Interviewer: The target is a bacterial ABC transporter substrate-binding protein, with sequence MIGRRGFLAGALASALLPGAAAAVSFNKVKAAGVMRVAVYRDFAPWSWRQDGRLVGIDVDFAEALAKAIGVRAELVDFMADEDVGDDLRNMIWRGPLIGGSAADLMMHVPYDRAFSLANDRAVFLAPYYREGFQMACGVDTDCEVAPPQLKGKRLVAELDSIPDFYLSGSFGGVLRSDVQHLTSGDAALTAVKEGKADAVLATRAQVEHALMGGNTKVKVRHGPLPALPSPGWDVGLAVKDDSRDLGDALERAVAGLQKDGTLAAIFAKYGVTPKPALSAG

The starting minibinder is MSKRRRVDLIIEWATGTTASFKAVRASVDEDEETGTVTVRLKAAPRGANIKKVTATLVPEDDDD

Predicted structure:
């Protein structure tokens, strides 16, 4: 005779769920079988479209993370807004102003204590690269001269970037008339590779990606960039503030991908040398 | 509508580090009601921990 229903035990387990917002977010991703991942648009070598398909370090890394937690990745590329705080609002905790919904994860965000305190609607985790500025030059240009000595050379940078402003606005403006502005750091590197420019300032990842394949007519500056104060910055992942369980799962996945060499292989695929985050030691 | 203007820039990272760039041309948006000027600093490098960008319009001169 079956006189006892198990409904109270099942109901009791279900009754505990209304207060577990962080667990709900990870469970939602698992139940959907998909993690939506925001990446920047037109941002080689991290995320860009090649023949209509998203490619890059952040794309491959997002796909590896999704696989590690047992789901597929759905990549959503977006244009940078005025600052990263706006990007986080649009992609992580509020969603886009028009159409679409928030993503579960955003790649390539600042990993910095002061920044995280100012952006408390997101949780920041798993720093995976230290970026910096890098100059590169064509073979006939001395890349080790003090930057003002580049007067008269064909200088290139991405329009409205810190590299642009450095070349145009440092040293009393001595280089200003020598700067040509291009649509991306990748385009600026290409101009130097093709001999159409003499020196480029861009990010380390952009320079290294441009040098992959080993047959280059480009050399890298090893000396310092005076009056450019940043020694580098760390980038990591972000999830919404109520998604800490998803964040914890992703932190473990990143550690696994680092340990088994998957992340290093992703960087190598794009010609970029892994640089440990400053915060990781 | 953004325009190309000459500005002095101060960029402050979240760490408190700053850089100053004088008389650079940048794409700016000016709010006609408030006179507020914002610079379209590309997030290049994207993921940078920039806290604040301060732009001050520089009077245009004839040799621009």
């Amino acid at each position: 005779m079956i006189g006892r229903r198990g409904f109270l035990a099942g109901a009791l387990a279900s009754a505990l769920l209304p207060g577990a917002a962080a667990a709900v977010s990870f469970n939602k991703v698992k139940a959907a079988g998909v993690m939506r991942v925001a990446v920047y648009r037109d941002f080689a070598p991290w995320s860009w479209r090649q023949d209509g398909r998203l490619v890059g370090i952040d794309v491959d890394f997002a796909e590896a993370l999704a696989k590690a937690i047992g789901v597929r990745a759905e990549l959503v590329d977006f244009m940078a807004d005025e600052d990263v705080g706006d990007d986080l609002r649009n992609m992580i905790w509020r969603g886009p102003l028009i159409g679409g919904s928030a993503a579960d994860l955003m790649m390539h965000v600042p990993y910095d204590r002061a920044f995280s305190l100012a952006n408390d609607r997101a949780v920041f985790l798993a720093p995976y690269y230290r970026e910096g500025f890098q100059m590169a030059c064509g073979v006939d240009t001395d890349c080790e001269v003090a930057p003002p000595q580049l007067k008269g050379k064909r200088l290139v940078a991405e329009l409205d970037s810190i590299p642009d402003f450095y070349l145009s606005g440092s040293f009393g403006g001595v280089l200003r008339s020598d700067v040509q502005h291009l649509t991306s750091g990748d385009a600026a590197l290409t101009a130097v590779k093709e001999g159409k420019a003499d020196a480029v300032l861009a990010t380390r990842a952009q320079v290294e990606h441009a040098l992959m394949g080993g047959n280059t007519k480009v050399k890298v500056r090893h000396g310092p960039l005076p009056a450019l104060p940043s020694p580098g910055w760390d980038v990591g992942l972000a999830v919404k503030d109520d998604s800490r369980d998803l964040g914890d799962a992703l932190e473990r996945a990143v550690a696994g991908l680092q340990k088994d060499g998957t992340l290093a292989a992703i960087f190598a695929k794009y010609g970029v040398t892994p640089k440990p985050a400053l915060s990781a030691g | 509508m953004s325009k190309r203007r000459r500005v002095d820039l101060i960029i402050e990272w979240a760490t408190g580090t700053t850089a100053s760039f004088k008389a650079v041309r940048a794409s700016v948006d000016e709010d006609e009601e408030t006179g507020t000027v914002t610079v379209r600093l590309k997030a290049a490098p994207r993921g940078a921990n920039i806290k604040k960008v301060t732009a001050t319009l520089v009077p245009e001169d004839d040799d621009d």

Designer: All structures and binding outcomes here are predictions, with no experiments behind them.

Interviewer: Does A14Y with A44R impair the binder's predicted binding?

Designer: No, it improves it. Both alanines only graze the target. Tyr14 rests against the target's helical Ala114, Phe115 and Ala118, while Arg44 reaches its Asp83 and Val84 and hydrogen-bonds to its Glu82 backbone. Either longer loop side chain could explain the gain, and both are carried forward.

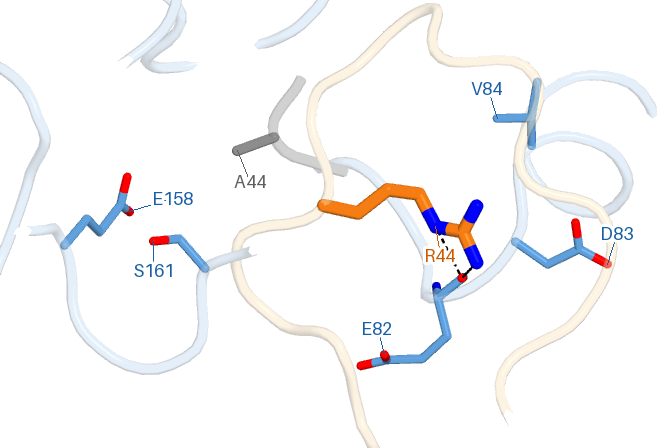
A44R near the target's Glu82, Asp83 and Val84, with the old side chain gray, the new one orange and target residues blue. In every panel, a dashed line is a polar contact in that particular model; only those that persist from model to model count as bonds in the text.

Interviewer: Relative to the best design so far, is the T18S, F21R mutant modelled as tighter or looser?

Designer: Far looser, with no reliable placement on the target. Thr18 is peripheral, but Phe21, on the binder's second strand, lies against the target's Ile162, Phe165 and Tyr166. Putting a charge into that hydrophobic patch is the likelier problem.

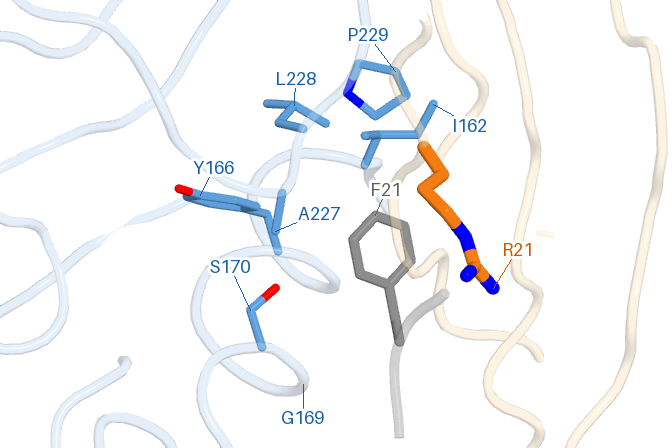
F21R, overlaid on the earlier pose, near the target's Ile162 and Tyr166.

Interviewer: Does K22A with S27G weaken predicted binding?

Designer: No, it looks unaffected. Binder position 22 hydrogen-bonds to the target's Gly169 and Arg176 through its backbone, which alanine preserves. Gly27 likewise uses its backbone to replace the serine's bond to target Asp160. Neither substitution is kept.

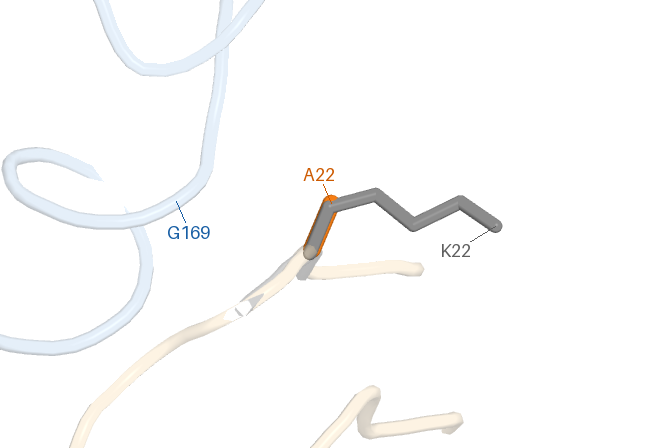
K22A beside the target's Gly169.

Interviewer: What would you anticipate from S20Y with F21R?

Designer: A steep predicted decline, without a dependable binding geometry. The binder's Ser20 only brushes target Gly169, while arginine again displaces Phe21 from its hydrophobic seat. That shared substitution is the natural suspect, though it never appears alone.

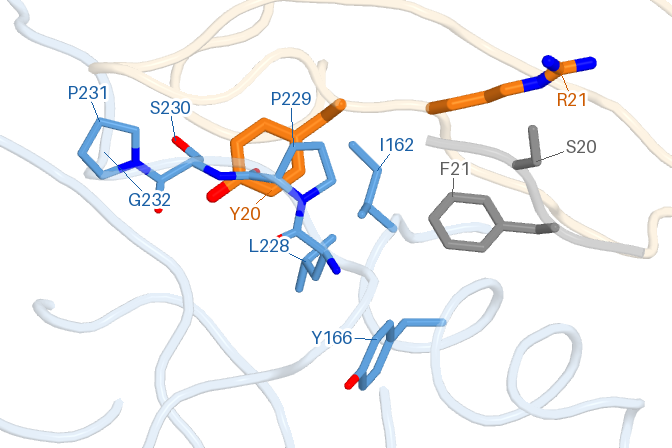
S20Y and F21R, overlaid on the earlier pose, near the target's Ile162, Tyr166 and Pro229.

Interviewer: Tell me whether the W13D, Y14F mutant gains or loses affinity.

Designer: It is predicted to lose affinity. Phe14 keeps the tyrosine's helix contacts. But Trp13, on the binder's first strand, touches the target's Ile162 and Pro229, whereas aspartate finds no lasting partner. Losing that large nonpolar ring probably accounts for the decline.

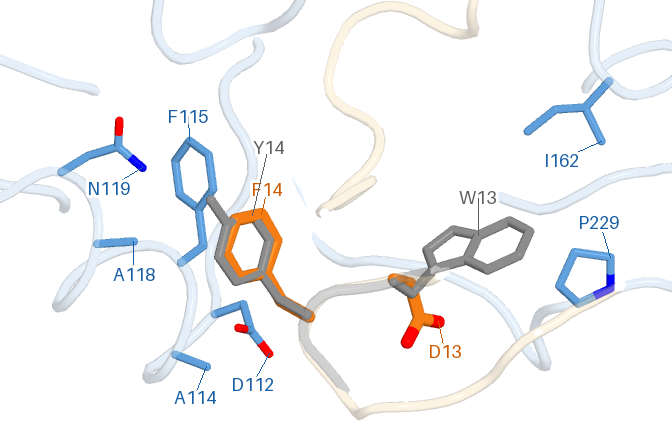
W13D and Y14F with the target's Phe115, Ile162 and Pro229.

Interviewer: Does Y14S with K22R impair binding?

Designer: No, predicted binding stays intact, and the best design so far stands. Arg22 retains the backbone bonds. Ser14 gives up the helix but hydrogen-bonds to target Asp112, and the binder's Arg40 and Asn49 gain contacts with target Glu82 and Phe115. Those may compensate, so a ring at 14 seems dispensable.

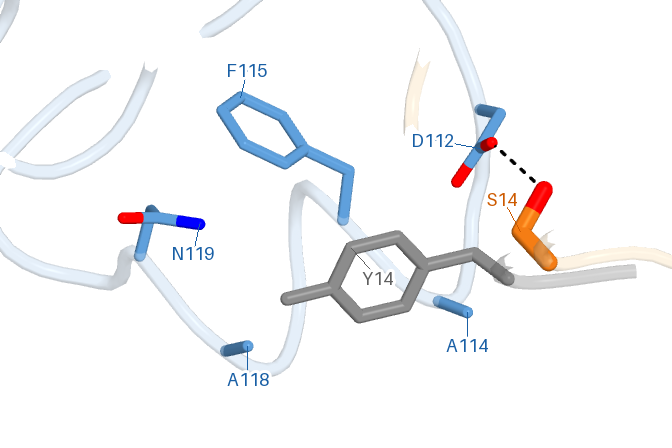
Y14S near the target's Asp112, Ala114, Phe115 and Ala118.

Interviewer: Is the R4H, S27N mutant tighter or looser?

Designer: Neither, in the model. The binder's Arg4 touches target Leu159 and forms a salt bridge with Asp160, while histidine hydrogen-bonds to that aspartate instead. Asn27 loses the serine's bond to it. Apparently this area tolerates different polar arrangements, and neither substitution is adopted.

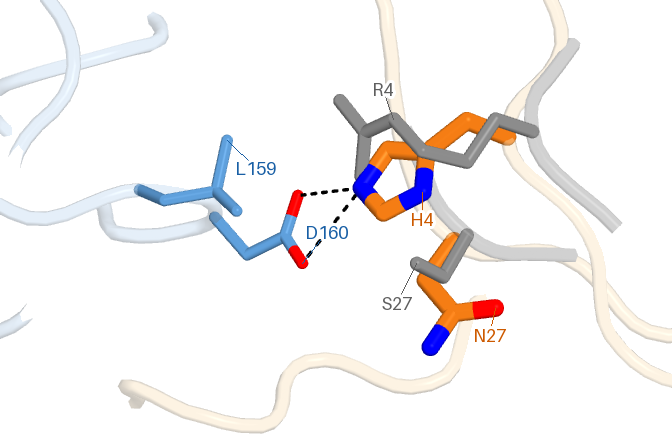
R4H and S27N beside the target's Leu159 and Asp160.

Interviewer: Does R6Y with R40K weaken binding?

Designer: No, it is computed to be about the same. Tyr6 removes a positive charge near target Arg176, and Lys40 forms a salt bridge with target Glu82, which the arginine only approaches. Both sound helpful, but the binder's Arg44 loses its bond to the Glu82 backbone, perhaps offsetting them. The pair is set aside.

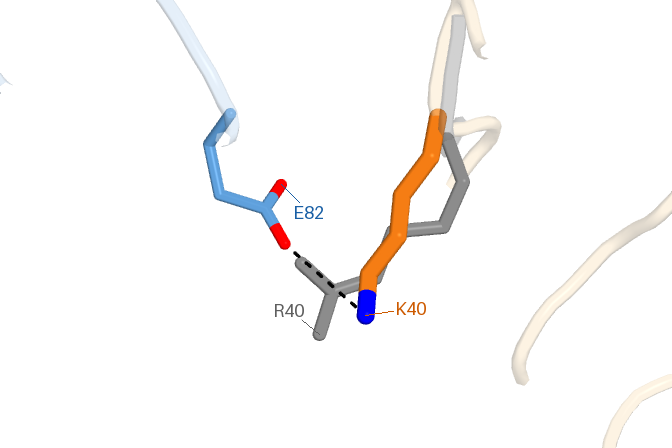
R40K beside the target's Glu82.

Interviewer: What would you expect from R4Y with K42Q?

Designer: Essentially no predicted change, so neither stays. Tyr4 keeps contact with target Leu159 but gives up the Asp160 salt bridge, suggesting that charge pair matters little. Gln42, like the lysine, only skims Asp160.

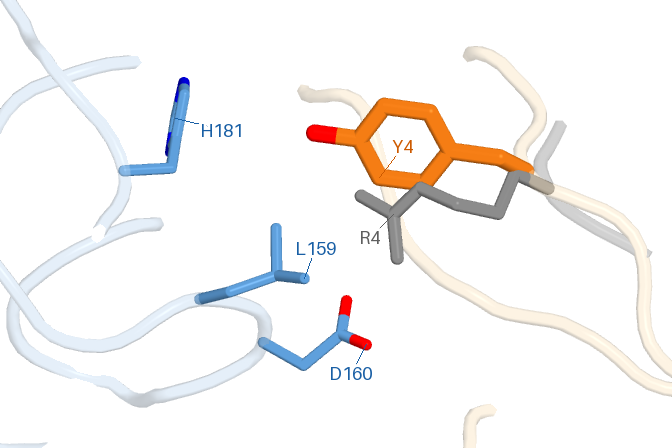
R4Y near the target's Leu159, Asp160 and His181.

Interviewer: Does the Y14L, A48F mutant gain or lose affinity?

Designer: It loses predicted affinity. Leu14 meets the target's Asp112 and Phe115 but leaves Ala114 and Ala118. Phe48 touches target Trp233, as alanine already does. Meanwhile the binder's Ile11 and Phe21 come off target Ile162. Extra bulk at 48 may shift the binder, though the leucine could also contribute.

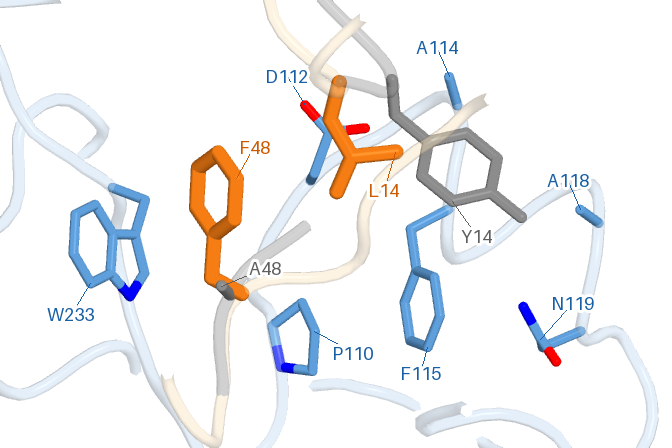
Y14L and A48F with the target's Asp112, Phe115 and Trp233.

Interviewer: Does F21V with N49K impair binding?

Designer: Yes, severely, and the prediction offers no trustworthy complex. Valine is hydrophobic but probably too short to span Phe21's patch. Lys49 also replaces a binder loop asparagine that hydrogen-bonds to target Asp112, so the blame cannot be separated.

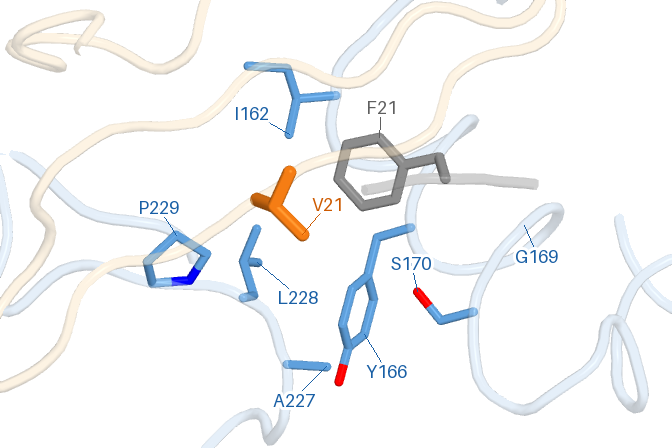
F21V, overlaid on the earlier pose, near the target's Ile162 and Tyr166.

Interviewer: Is the L9N, G47D mutant a tighter or looser binder?

Designer: Much looser by prediction, with its position unresolved. The binder's Leu9 lies against target Phe165, a poor partner for polar asparagine. Its Gly47 sits close to the target's His108, Pro110 and Trp233, where a charged side chain may not fit. Either could be responsible.

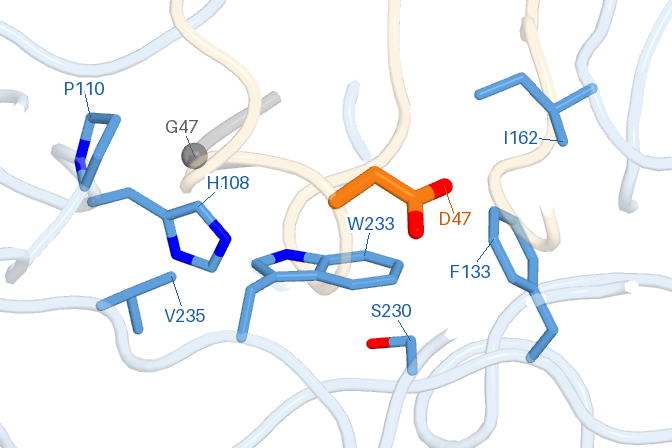
G47D, overlaid on the earlier pose, near the target's His108, Pro110 and Trp233.

Interviewer: Does I11M with F21M weaken binding?

Designer: Yes, in the model it does. Met11 keeps the isoleucine's contact with target Ile162 and adds Phe165. Met21 holds the target's Phe165 and Tyr166 and reaches Gly169 but loses Ile162, and the binder's Lys22 loses its bond to target Arg176. Flexible methionine may fill this site less well than a ring, although neither substitution is isolated.

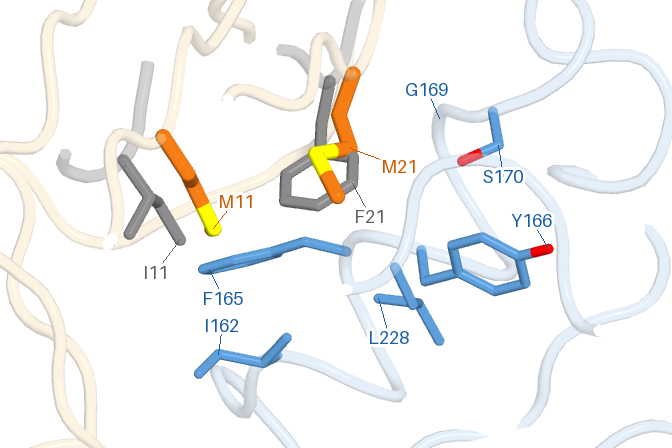
I11M and F21M with the target's Ile162, Phe165 and Tyr166.

Interviewer: What outcome would you anticipate from K42S with P45M?

Designer: A predicted improvement. Where lysine only skims target Asp160, Ser42 makes a backbone hydrogen bond with it, bonds to Glu158 and nestles against Ser161. Met45 keeps proline's contacts with the target's Phe133 and Ile162, trading Trp233 for Ser161 and Pro163. A small polar residue and a pliable nonpolar one plausibly seat this binder loop better. They share the credit, and both are carried forward.

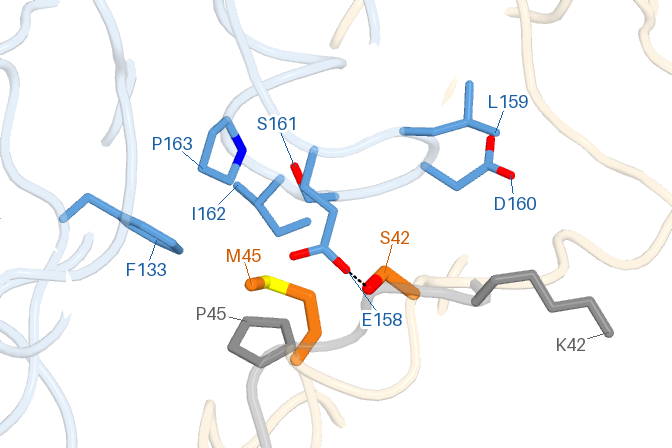
K42S and P45M with the target's Phe133, Glu158, Asp160, Ser161 and Pro163.

Interviewer: Tell me whether the M45F, A48H mutant gains or loses affinity.

Designer: It is expected to lose affinity. Phe45 abandons methionine's site for target Asp83, and the binder's Ser42 leaves target Ser161. His48 keeps alanine's contact with target Trp233 and adds Phe133. The rings may be too bulky for this loop's previous arrangement, so both are dropped.

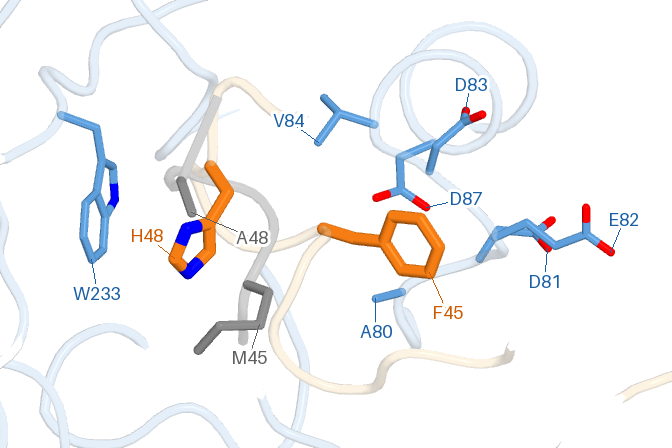
M45F and A48H, with the old binder overlaid on the new pose, near the target's Asp83, Val84 and Trp233.

Interviewer: Which design comes out best overall?

Designer: The one carrying A14Y, K42S, A44R and P45M, with a confidently modelled interface and better predicted binding than the start: MSKRRRVDLIIEWYTGTTASFKAVRASVDEDEETGTVTVRLSARMRGANIKKVTATLVPEDDDD

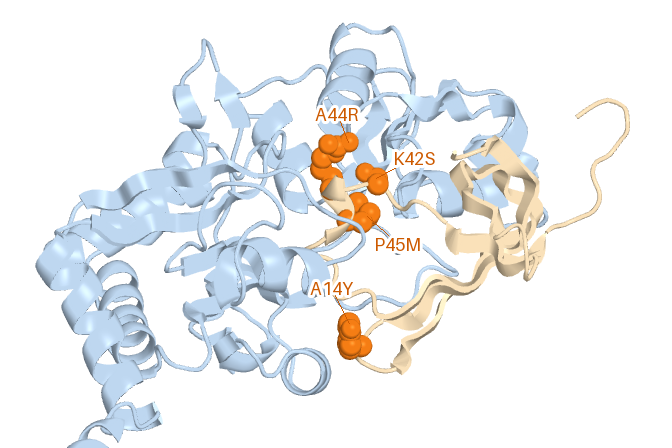
The final complex, with the target pale blue, the binder pale orange and the side chains that differ from the start as orange spheres.

Interviewer: What does this target want from a binder?

Designer: The predictions favor nonpolar cover over the target's Ile162, Phe165 and Tyr166, supplied by the binder's Phe21, Leu9 and Ile11, with Trp13 nearby. Every mutant replacing Phe21 fares worse, though always with a second substitution.

In the binder's loop, they favor small polar Ser42 beside target Glu158 and Asp160, flexible Met45 against Phe133 and Pro163, and little bulk at 47 and 48 near Trp233. In the final model, the binder's Arg44 pairs with target Glu158 and its Arg46 with Asp87, so positive side chains appear to suit these acidic surroundings. Binder position 14 accepts tyrosine against the helix or serine bonding to target Asp112, while 4, 6, 22, 27 and 40 look tolerant.

The predictions argue against charged or polar replacements at binder positions 9, 13 and 21, a shorter side chain at 21, aspartate at 47, and aromatic rings at 45 and 48.